# Nanobody design against an *Escherichia coli* metal-binding protein

Target sequence: MKTGPLNESELEWLDDILTKYNTDHAILDVAELDGLLTAVLSSPQEIEPAQWLVAVWGGADYVPRWASEKEMTRFMNLAFQHMADTAERLNEFPEQFEQLFGLREVDGSELTIVEEWCFGYMRGVALSD

Starting nanobody, numbered sequentially along the chain: QVQLVESGGGLVQAGGSLRLSCAASGRTSSIILMGWFRQAQGKEREFVATIVIAFGEPYYTNSVKGRFTISRDDATNTVYLQMNSLKPEDTAIYYCAAGGPDGFPYSRDEASYRYWGQGTQVTVSS

The two are predicted to dock like this:
């Protein structure tokens, strides 16, 4: 498995895939995805991979009809890579923990990124009840 | 630690059908892929079919498309391979396999599958 943080191209690809299969029920962007996965990793209860993968899309009824096996596989690989990287940072460097939106690289969008992250986090918290 | 047990193999005439079953037990909550590989005598093991549990998406090798159907029973962690229009070339040991999220889940790649059954023989006579 490729390790380490996702690069800019990989994050953009994830944003594109979330837009491509967007519904009123799905995660909007990578900021929301990061919030979701952080909540899953922080949960006192074990959240199964199938549960949070379905939650990305808002439920089993809303999972994509993937255009190809390669497209689906890339989504899963990038999601798992990001989750593993976040888990490593939480376990090994707790004093160095940072959110995806800690850098102010996006023009005028910082508040939107924080809002999206929080929506994702709340979705993840709901999985543990 | 996941245990996989195959059943349903046997001898069948060409054109016939068989249904293989694979029951998963143990710590099955982390499984994201379940599928089938096969190995004919003297050949390398090859991918047959898989299902991605979260999405319910099946994937098949080209030589079995339209003849084989993979399905899953959510309640029992059991995967089935319905094999129709069997040919002598389908003769092989069929292995059930299961994969978790700790690698790249290339559904056709053996490296994506951490857990393997002991195999069940399928023999198709001409």
């Amino acid at each position: 498995m490729k390790t380490g943080p996702l690069n800019e191209s990989e994050l953009e690809w994830l944003d594109d895939i979330l837009t491509k299969y967007n519904t009123d029920h799905a995660i909007l962007d990578v900021a929301e995805l990061d919030g979701l996965l952080t909540a899953v990793l922080s949960s006192p209860q074990e959240i199964e991979p199938a549960q949070w993968l379905v939650a990305v899309w808002g439920g089993a009824d809303y999972v994509p009809r993937w255009a190809s096996e390669k497209e689906m596989t890339r989504f899963m690989n990038l999601a798992f890579q990001h989750m593993a990287d976040t888990a490593e940072r939480l376990n090994e460097f707790p004093e160095q923990f940072e959110q995806l939106f800690g850098l102010r690289e996006v023009d005028g969008s910082e508040l939107t990124i924080v809002e999206e992250w929080c929506f994702g986090y709340m979705r993840g918290v709901a999985l543990s009840d | 630690q996941v245990q996989l047990v195959e059943s349903g193999g046997g001898l069948v005439q060409a054109g016939g059908s068989l249904r293989l079953s694979c029951a998963a037990s143990g710590r099955t909550s982390s499984i994201i892929l379940m599928g089938w590989f096969r190995q004919a005598q003297g050949k390398e093991r090859e991918f047959v079919a898989t299902i991605v549990i979260a999405f319910g998406e099946p994937y098949y090798t080209n030589s079995v498309k339209g003849r084989f159907t993979i399905s899953r029973d959510d309640a029992t962690n059991t995967v089935y391979l319905q094999m129709n229009s069997l040919k002598p070339e389908d003769t092989a040991i069929y292995y059930c396999a299961a994969g978790g999220p700790d690698g790249f889940p290339y559904s056709r790649d053996e490296a994506s599958y951490r857990y393997w059954g002991q195999g069940t023989q399928v023999t198709v006579s001409s």

All structures and binding outcomes here come from computation, and none has been measured.

## CDR1 and the CDR2 hydrophobic contact

Ser29Arg appears, in the prediction, to have no effect on binding to the target. The binder's CDR1 serine rests against Glu48 in a target loop, and arginine does the same. Despite the opposite charges, no salt bridge appears, and the starting design remains the parent.

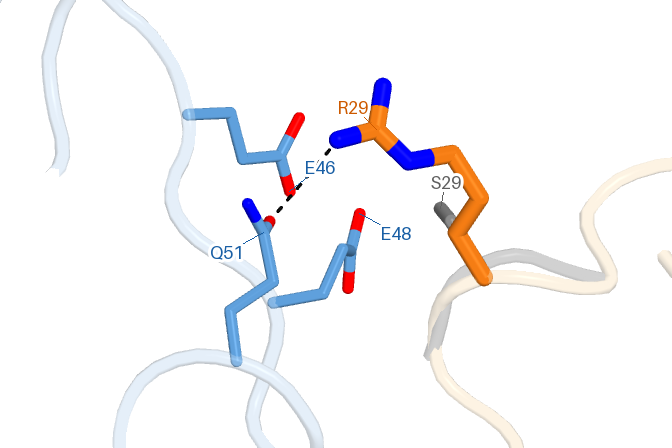
Ser29Arg near target Glu46, Glu48 and Gln51, with the old side chain in gray, the new one in orange and target residues in blue. Dashes in these pictures mark polar contacts in a single prediction; the text counts only contacts that most of the models share.

For Phe55Ser, the predicted verdict is strongly unfavorable. In the parent, this CDR2 ring sits among the target's Leu53, Val63, Trp66, Met72, Phe75 and Met76. With serine, the complex cannot be modelled with confidence. A small polar side chain probably leaves this hydrophobic pocket empty, so Phe55 stays.

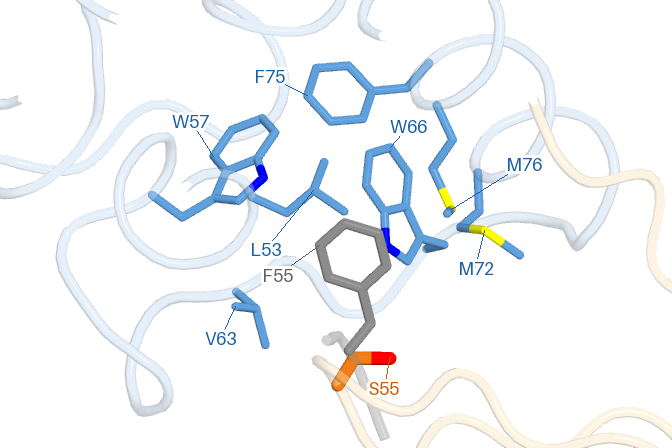
Phe55Ser laid onto the parent's pose, among target residues including Leu53, Trp66, Met72 and Phe75.

## CDR3 at Glu69 and the neighboring loops

Within the binder, Ser107Val increases predicted affinity for the target. The CDR3 serine hydrogen-bonds to Glu69 on a target helix. Valine makes a hydrogen bond to Glu69 through its backbone and also packs against it, while binder Phe104 gains a backbone hydrogen bond to target Asn77. The branched side chain may seat the loop more snugly. This candidate becomes the parent.

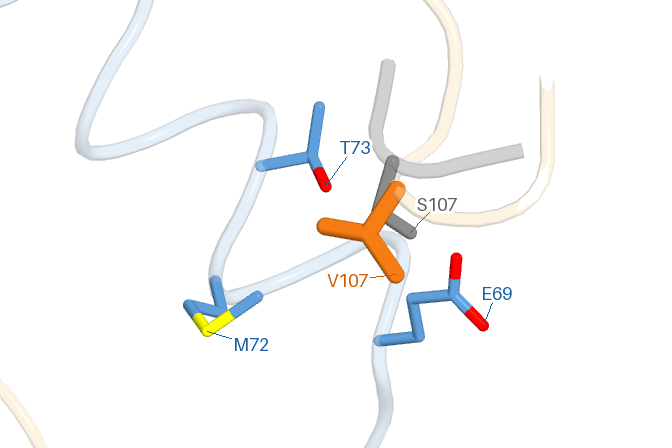
Ser107Val beside target Glu69, Met72 and Thr73.

Ser29Gln/Ala54Arg/Phe104Leu appears to impair predicted binding severely. In the parent, Ser29 hydrogen-bonds to target Glu46 and touches Glu48, Ala54 lies against Ala50 and Leu53, and Phe104 covers Thr73, Met76 and Phe80. The candidate has no reliable pose and is dropped. A bulky charge at a nonpolar contact and the loss of an aromatic ring are both plausible causes, but they cannot be separated here.

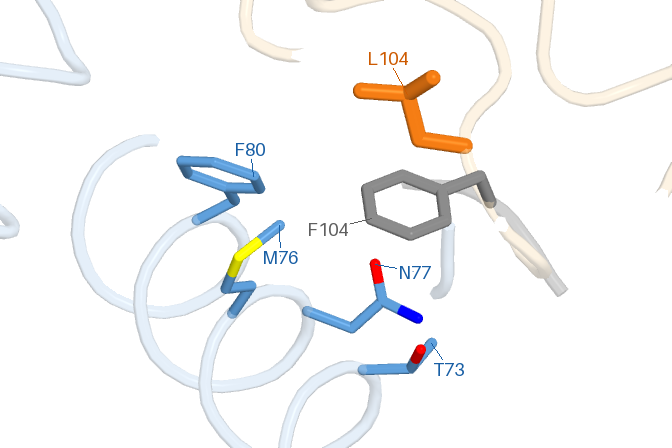
Phe104Leu laid onto the parent's pose, near target Thr73, Met76, Asn77 and Phe80.

Looking at Ser29Arg/Ala54Phe/Tyr106Met, the computed verdict is strongly unfavorable. Arg29 keeps the contact with target Glu48 but lacks serine's hydrogen bond to Glu46. Phe54 touches Ala50 and loses Leu53, while Met106 packs against Glu69, which tyrosine only grazed. Ser29Arg was neutral in the starting design, so suspicion leans toward the other mutations, perhaps an oversized ring at position 54. None is kept.

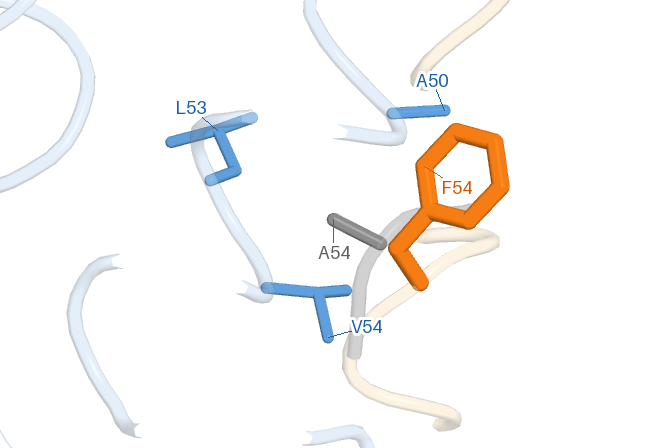
Ala54Phe beside target Ala50, Leu53 and Val54.

## The CDR1 rim

The Ser30Thr mutation leaves predicted affinity about where it was. Binder Ser30 only brushes target Pro49, and threonine makes a similarly faint contact with Glu46. An extra methyl group seems to matter little at this edge of the interface, and the parent stands.

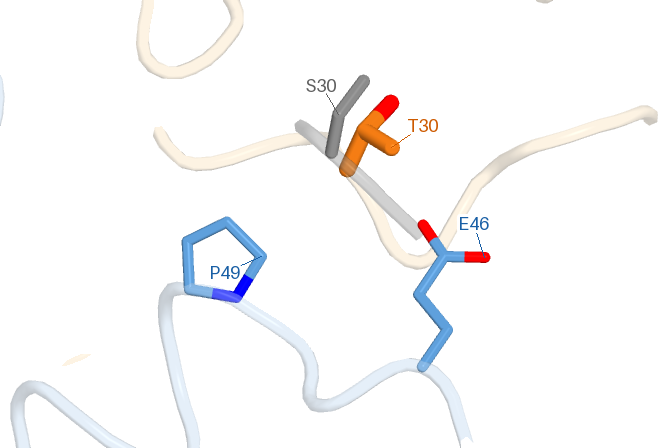
Ser30Thr near target Glu46 and Pro49.

## CDR2 and the Trp66 pocket

Phe55Met is predicted to impair binding to the target sharply. The parent's ring contacts the target's Val63, Trp66, Met72, Phe75 and Met76, whereas methionine yields no dependable model of the complex. Methionine is hydrophobic but flexible and has no flat face, which suggests that the pocket needs shape as well as nonpolar character. It is not retained.

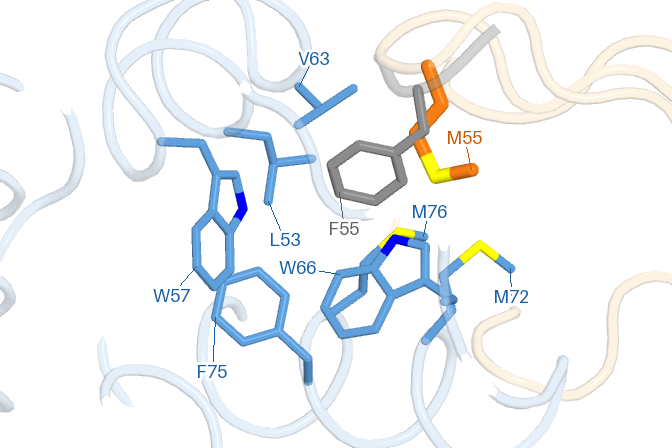
Phe55Met laid onto the parent's pose, among target residues including Val63, Trp66, Met72 and Phe75.

For Phe55Pro, the modelled verdict is heavily unfavorable. No confident pose emerges to replace the one built around the binder's phenylalanine. Proline is probably too short to reach into the target pocket, and its constrained backbone may also distort CDR2. The parent is unchanged.

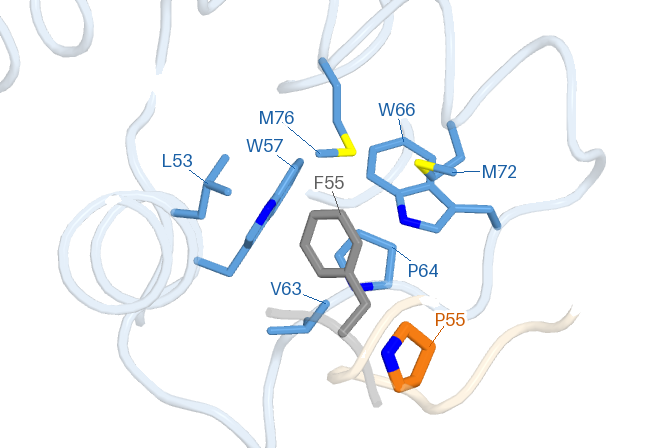
Phe55Pro with target residues including Leu53, Val63, Pro64 and Trp66.

## The Met76 and Phe80 surface

Within the binder, Val52Arg/Pro101Asn/Phe104Trp greatly decreases predicted affinity. The parent's Val52 rests on target Met72 and Met76, Pro101 on Pro49 and Phe80, and Phe104 on Thr73, Met76 and Phe80. The candidate cannot be placed reliably and is set aside. It brings a charge, a polar amide and a larger ring to a mostly hydrophobic surface, and any of them could be responsible.

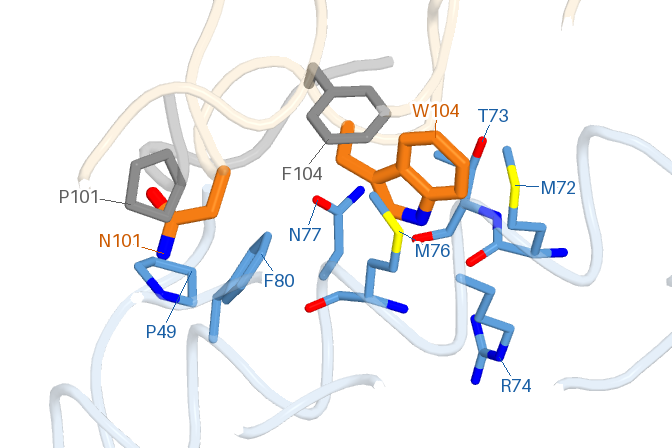
Phe104Trp and Pro101Asn laid onto the parent's pose, near target residues including Pro49, Thr73, Met76 and Phe80.

Gly103Pro appears to have little effect on computed binding. The CDR3 glycine only skims target Met1 and Asn77, and proline has no stable contact with the target. The backbone hydrogen bond from binder Phe104 to Asn77 disappears without an evident penalty, suggesting that this bond is dispensable. The mutation is not carried forward.

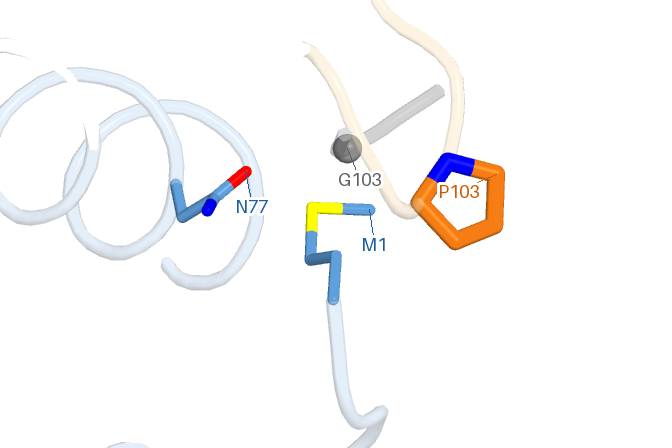
Gly103Pro near target Met1 and Asn77.

## The pocket beside Phe75

Looking at Phe55Leu, the predicted verdict is strongly unfavorable. Leucine gives no trustworthy pose, so the ring's packing against target Trp66, Phe75 and their neighbors has no visible replacement. Together with serine, methionine and proline, this suggests that the pocket depends on the size and flat aromatic surface of phenylalanine. The binder keeps Phe55.

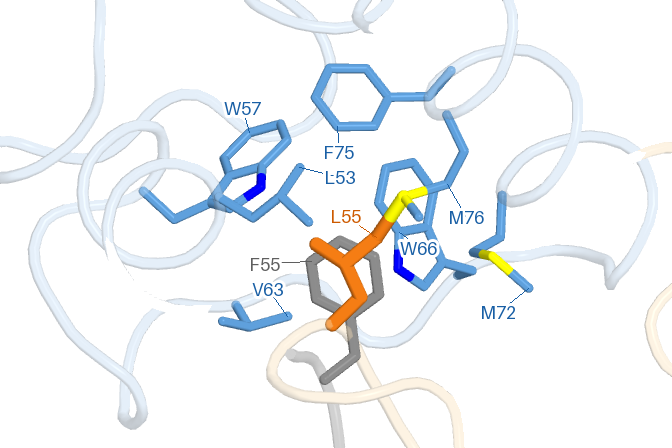
Phe55Leu among target residues including Val63, Trp66, Met72 and Phe75.

## CDR3 at Asn77

The Pro105Leu mutation increases the binder's predicted affinity. In the parent, proline makes only marginal contact with target Thr73. Leu105 forms a backbone hydrogen bond to Asn77, while binder Phe104 trades its own hydrogen bond to that residue for packing against it. Proline has no backbone NH, so replacing it supplies a donor and loosens the loop, which may matter more than the leucine side chain. This candidate becomes the parent.

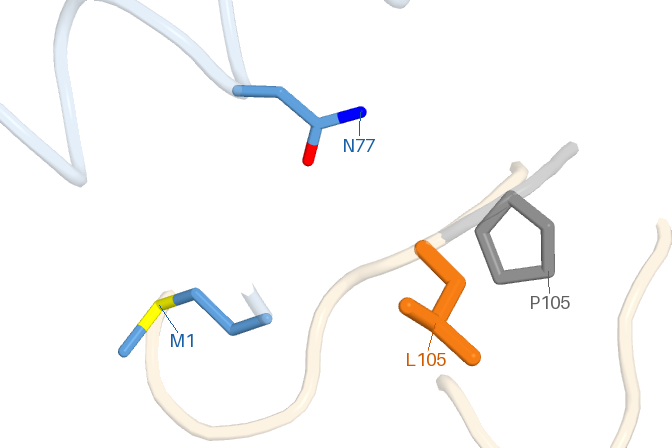
Pro105Leu near target Met1 and Asn77.

## The Pro49 to Leu53 helix

Ser29Lys/Ser30Lys/Ala54Leu is predicted to impair binding considerably. Lys29 still touches target Glu48 and Lys30 barely reaches it, neither forming a salt bridge. Leu54 retains alanine's contacts with Ala50 and Leu53. Elsewhere, binder Ile32 shifts from Pro49 to Met76, and Phe55 picks up Pro64.

A larger residue at position 54 may nudge the binder out of place. Every candidate that enlarges Ala54 fares far worse, although each carries other mutations too. The parent stands.

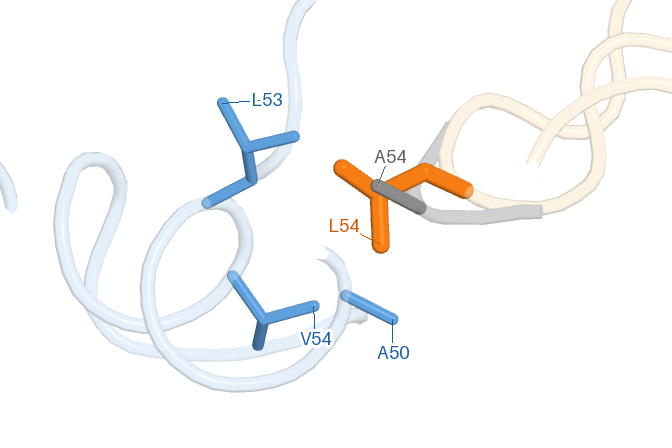
Ala54Leu beside target Ala50, Leu53 and Val54.

## Glu69 and the CDR1 hydrophobic contact

For Val107Thr, the computed verdict is neutral. The binder's valine packs against target Glu69, and threonine hydrogen-bonds to it instead. Since valine improved on serine and threonine matches valine, their shared branched shape may count for more than the hydroxyl group. Val107 stays.

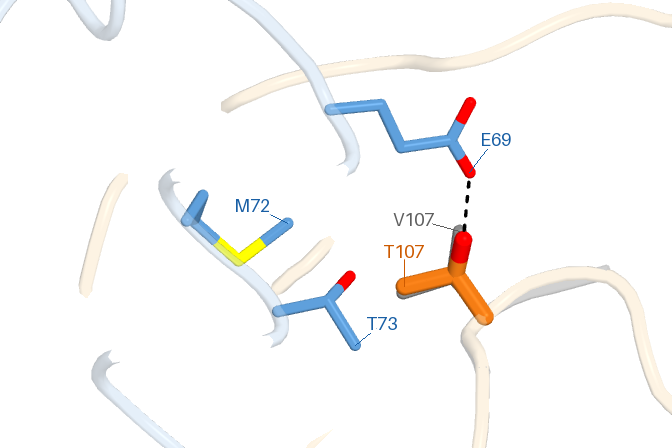
Val107Thr beside target Glu69, Met72 and Thr73.

Within the binder, Ser30Trp/Ile32Trp/Arg108Tyr sharply lowers predicted affinity. In the parent, Ser30 grazes target Pro49, Ile32 fits against Pro49 and Phe80, and Arg108 forms a salt bridge with Glu69. The candidate has no credible pose and is discarded. The tryptophans may crowd CDR1 and tyrosine cannot supply the charge, but their separate costs are unknown.

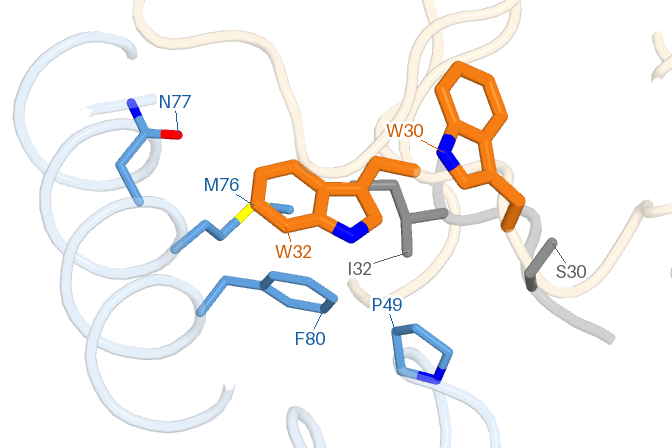
Ile32Trp and Ser30Trp laid near target Pro49, Met76, Asn77 and Phe80.

Arg27Leu/Ile32Gln/Arg108Phe appears to weaken modelled binding substantially. Leu27 loses arginine's faint contact with target Glu46, and Gln32 touches Met76 and Phe80 but no longer Pro49. Phe108 rests on Glu69 without a salt bridge. Binder Pro101 also loses Pro49 and Phe104 loses Thr73 and Met76, while Phe55 gains Leu53 and Leu105 gains Met76.

The missing charge pair and a polar residue on a hydrophobic patch are both reasonable suspects. The parent is kept.

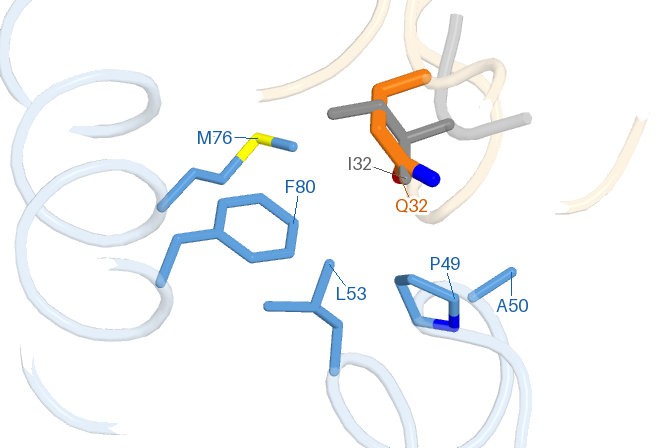
Ile32Gln near target Pro49, Ala50, Leu53, Met76 and Phe80.

## Met72, Met76 and the CDR3 backbone

Looking at Ser30Arg/Val52Ile/Gly103Ile, the predicted verdict is favorable. Arg30 packs against target Pro49, which serine hardly reached. Ile52 keeps valine's contacts with Met72 and Met76, and its extra carbon may fill the space more fully. Ile103, like the glycine before it, has no lasting target contact. No single mutation can take the credit, and all are carried into the new parent.

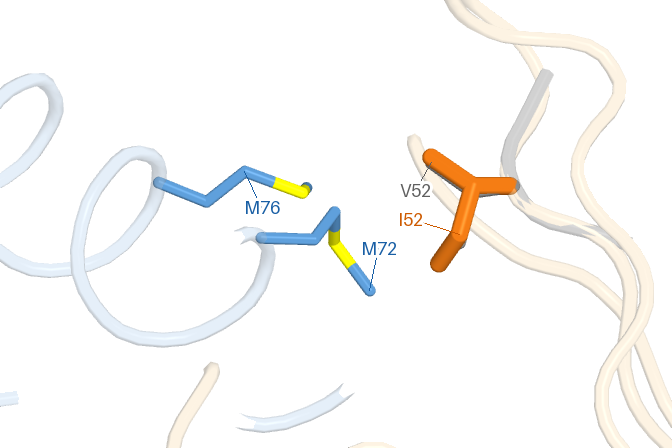
Val52Ile beside target Met72 and Met76.

The Gly99Ala mutation greatly decreases the binder's predicted affinity. Neither residue makes a steady contact with the target, so direct contacts do not explain the loss. Elsewhere, binder Arg30 loses target Pro49 and Phe104 loses Thr73 and Met76, while Phe55 gains Leu53 and Leu105 gains Met76. Glycine may permit a CDR3 conformation that even a methyl group disturbs, and it is retained.

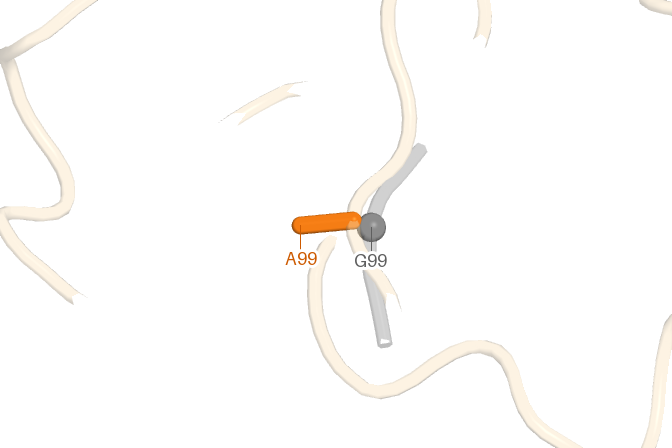
Gly99Ala, with no target residue close enough to be drawn.

## What the target wants from a binder

The best design carries Ser30Arg/Val52Ile/Gly103Ile/Pro105Leu/Ser107Val. It is predicted to bind far better than the starting nanobody, and its interface is modelled with confidence.

Final sequence: QVQLVESGGGLVQAGGSLRLSCAASGRTSRIILMGWFRQAQGKEREFVATIIIAFGEPYYTNSVKGRFTISRDDATNTVYLQMNSLKPEDTAIYYCAAGGPDIFLYVRDEASYRYWGQGTQVTVSS

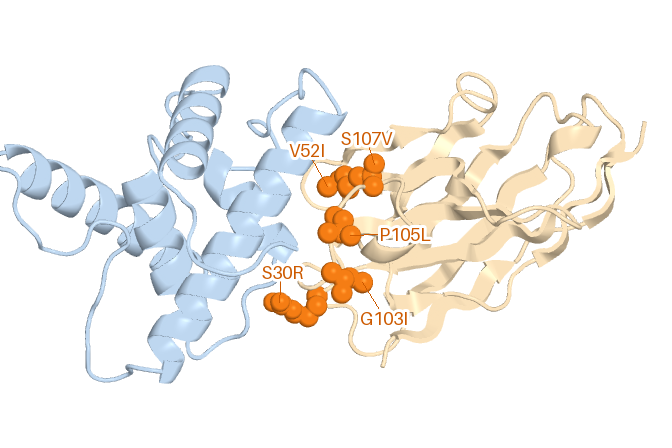
The final complex, with the target in pale blue, the binder in pale orange and side chains that differ from the start as orange spheres.

Above all, the predictions favor phenylalanine at binder position 55, in the pocket formed by target Val63, Trp66, Met72, Phe75 and Met76. Around it they favor closely fitting nonpolar side chains: Ile52 on Met72 and Met76, a small Ala54 on Ala50 and Leu53, Ile32 and Pro101 on Pro49 and Phe80, and Phe104 across Thr73, Met76, Asn77 and Phe80. Evidence for these surrounding positions comes only from combined mutations. Binder Tyr59 also contacts Glu69 and Met72 but is untested.

In CDR3, the predictions favor leucine over proline at 105, with its backbone bonded to target Asn77, and valine or threonine at 107 beside Glu69. Arg108 is worth keeping for its salt bridge to Glu69, although it is never replaced alone. Positions 29, 30 and 103 tolerate the single mutations tried, and Arg30 adds packing on Pro49.

The clearest things to avoid are losing the Phe55 ring and replacing Gly99. With less certainty, the predictions also disfavor enlarging Ala54, removing the charge at 108 and putting polar or much bulkier side chains on the target's hydrophobic surface.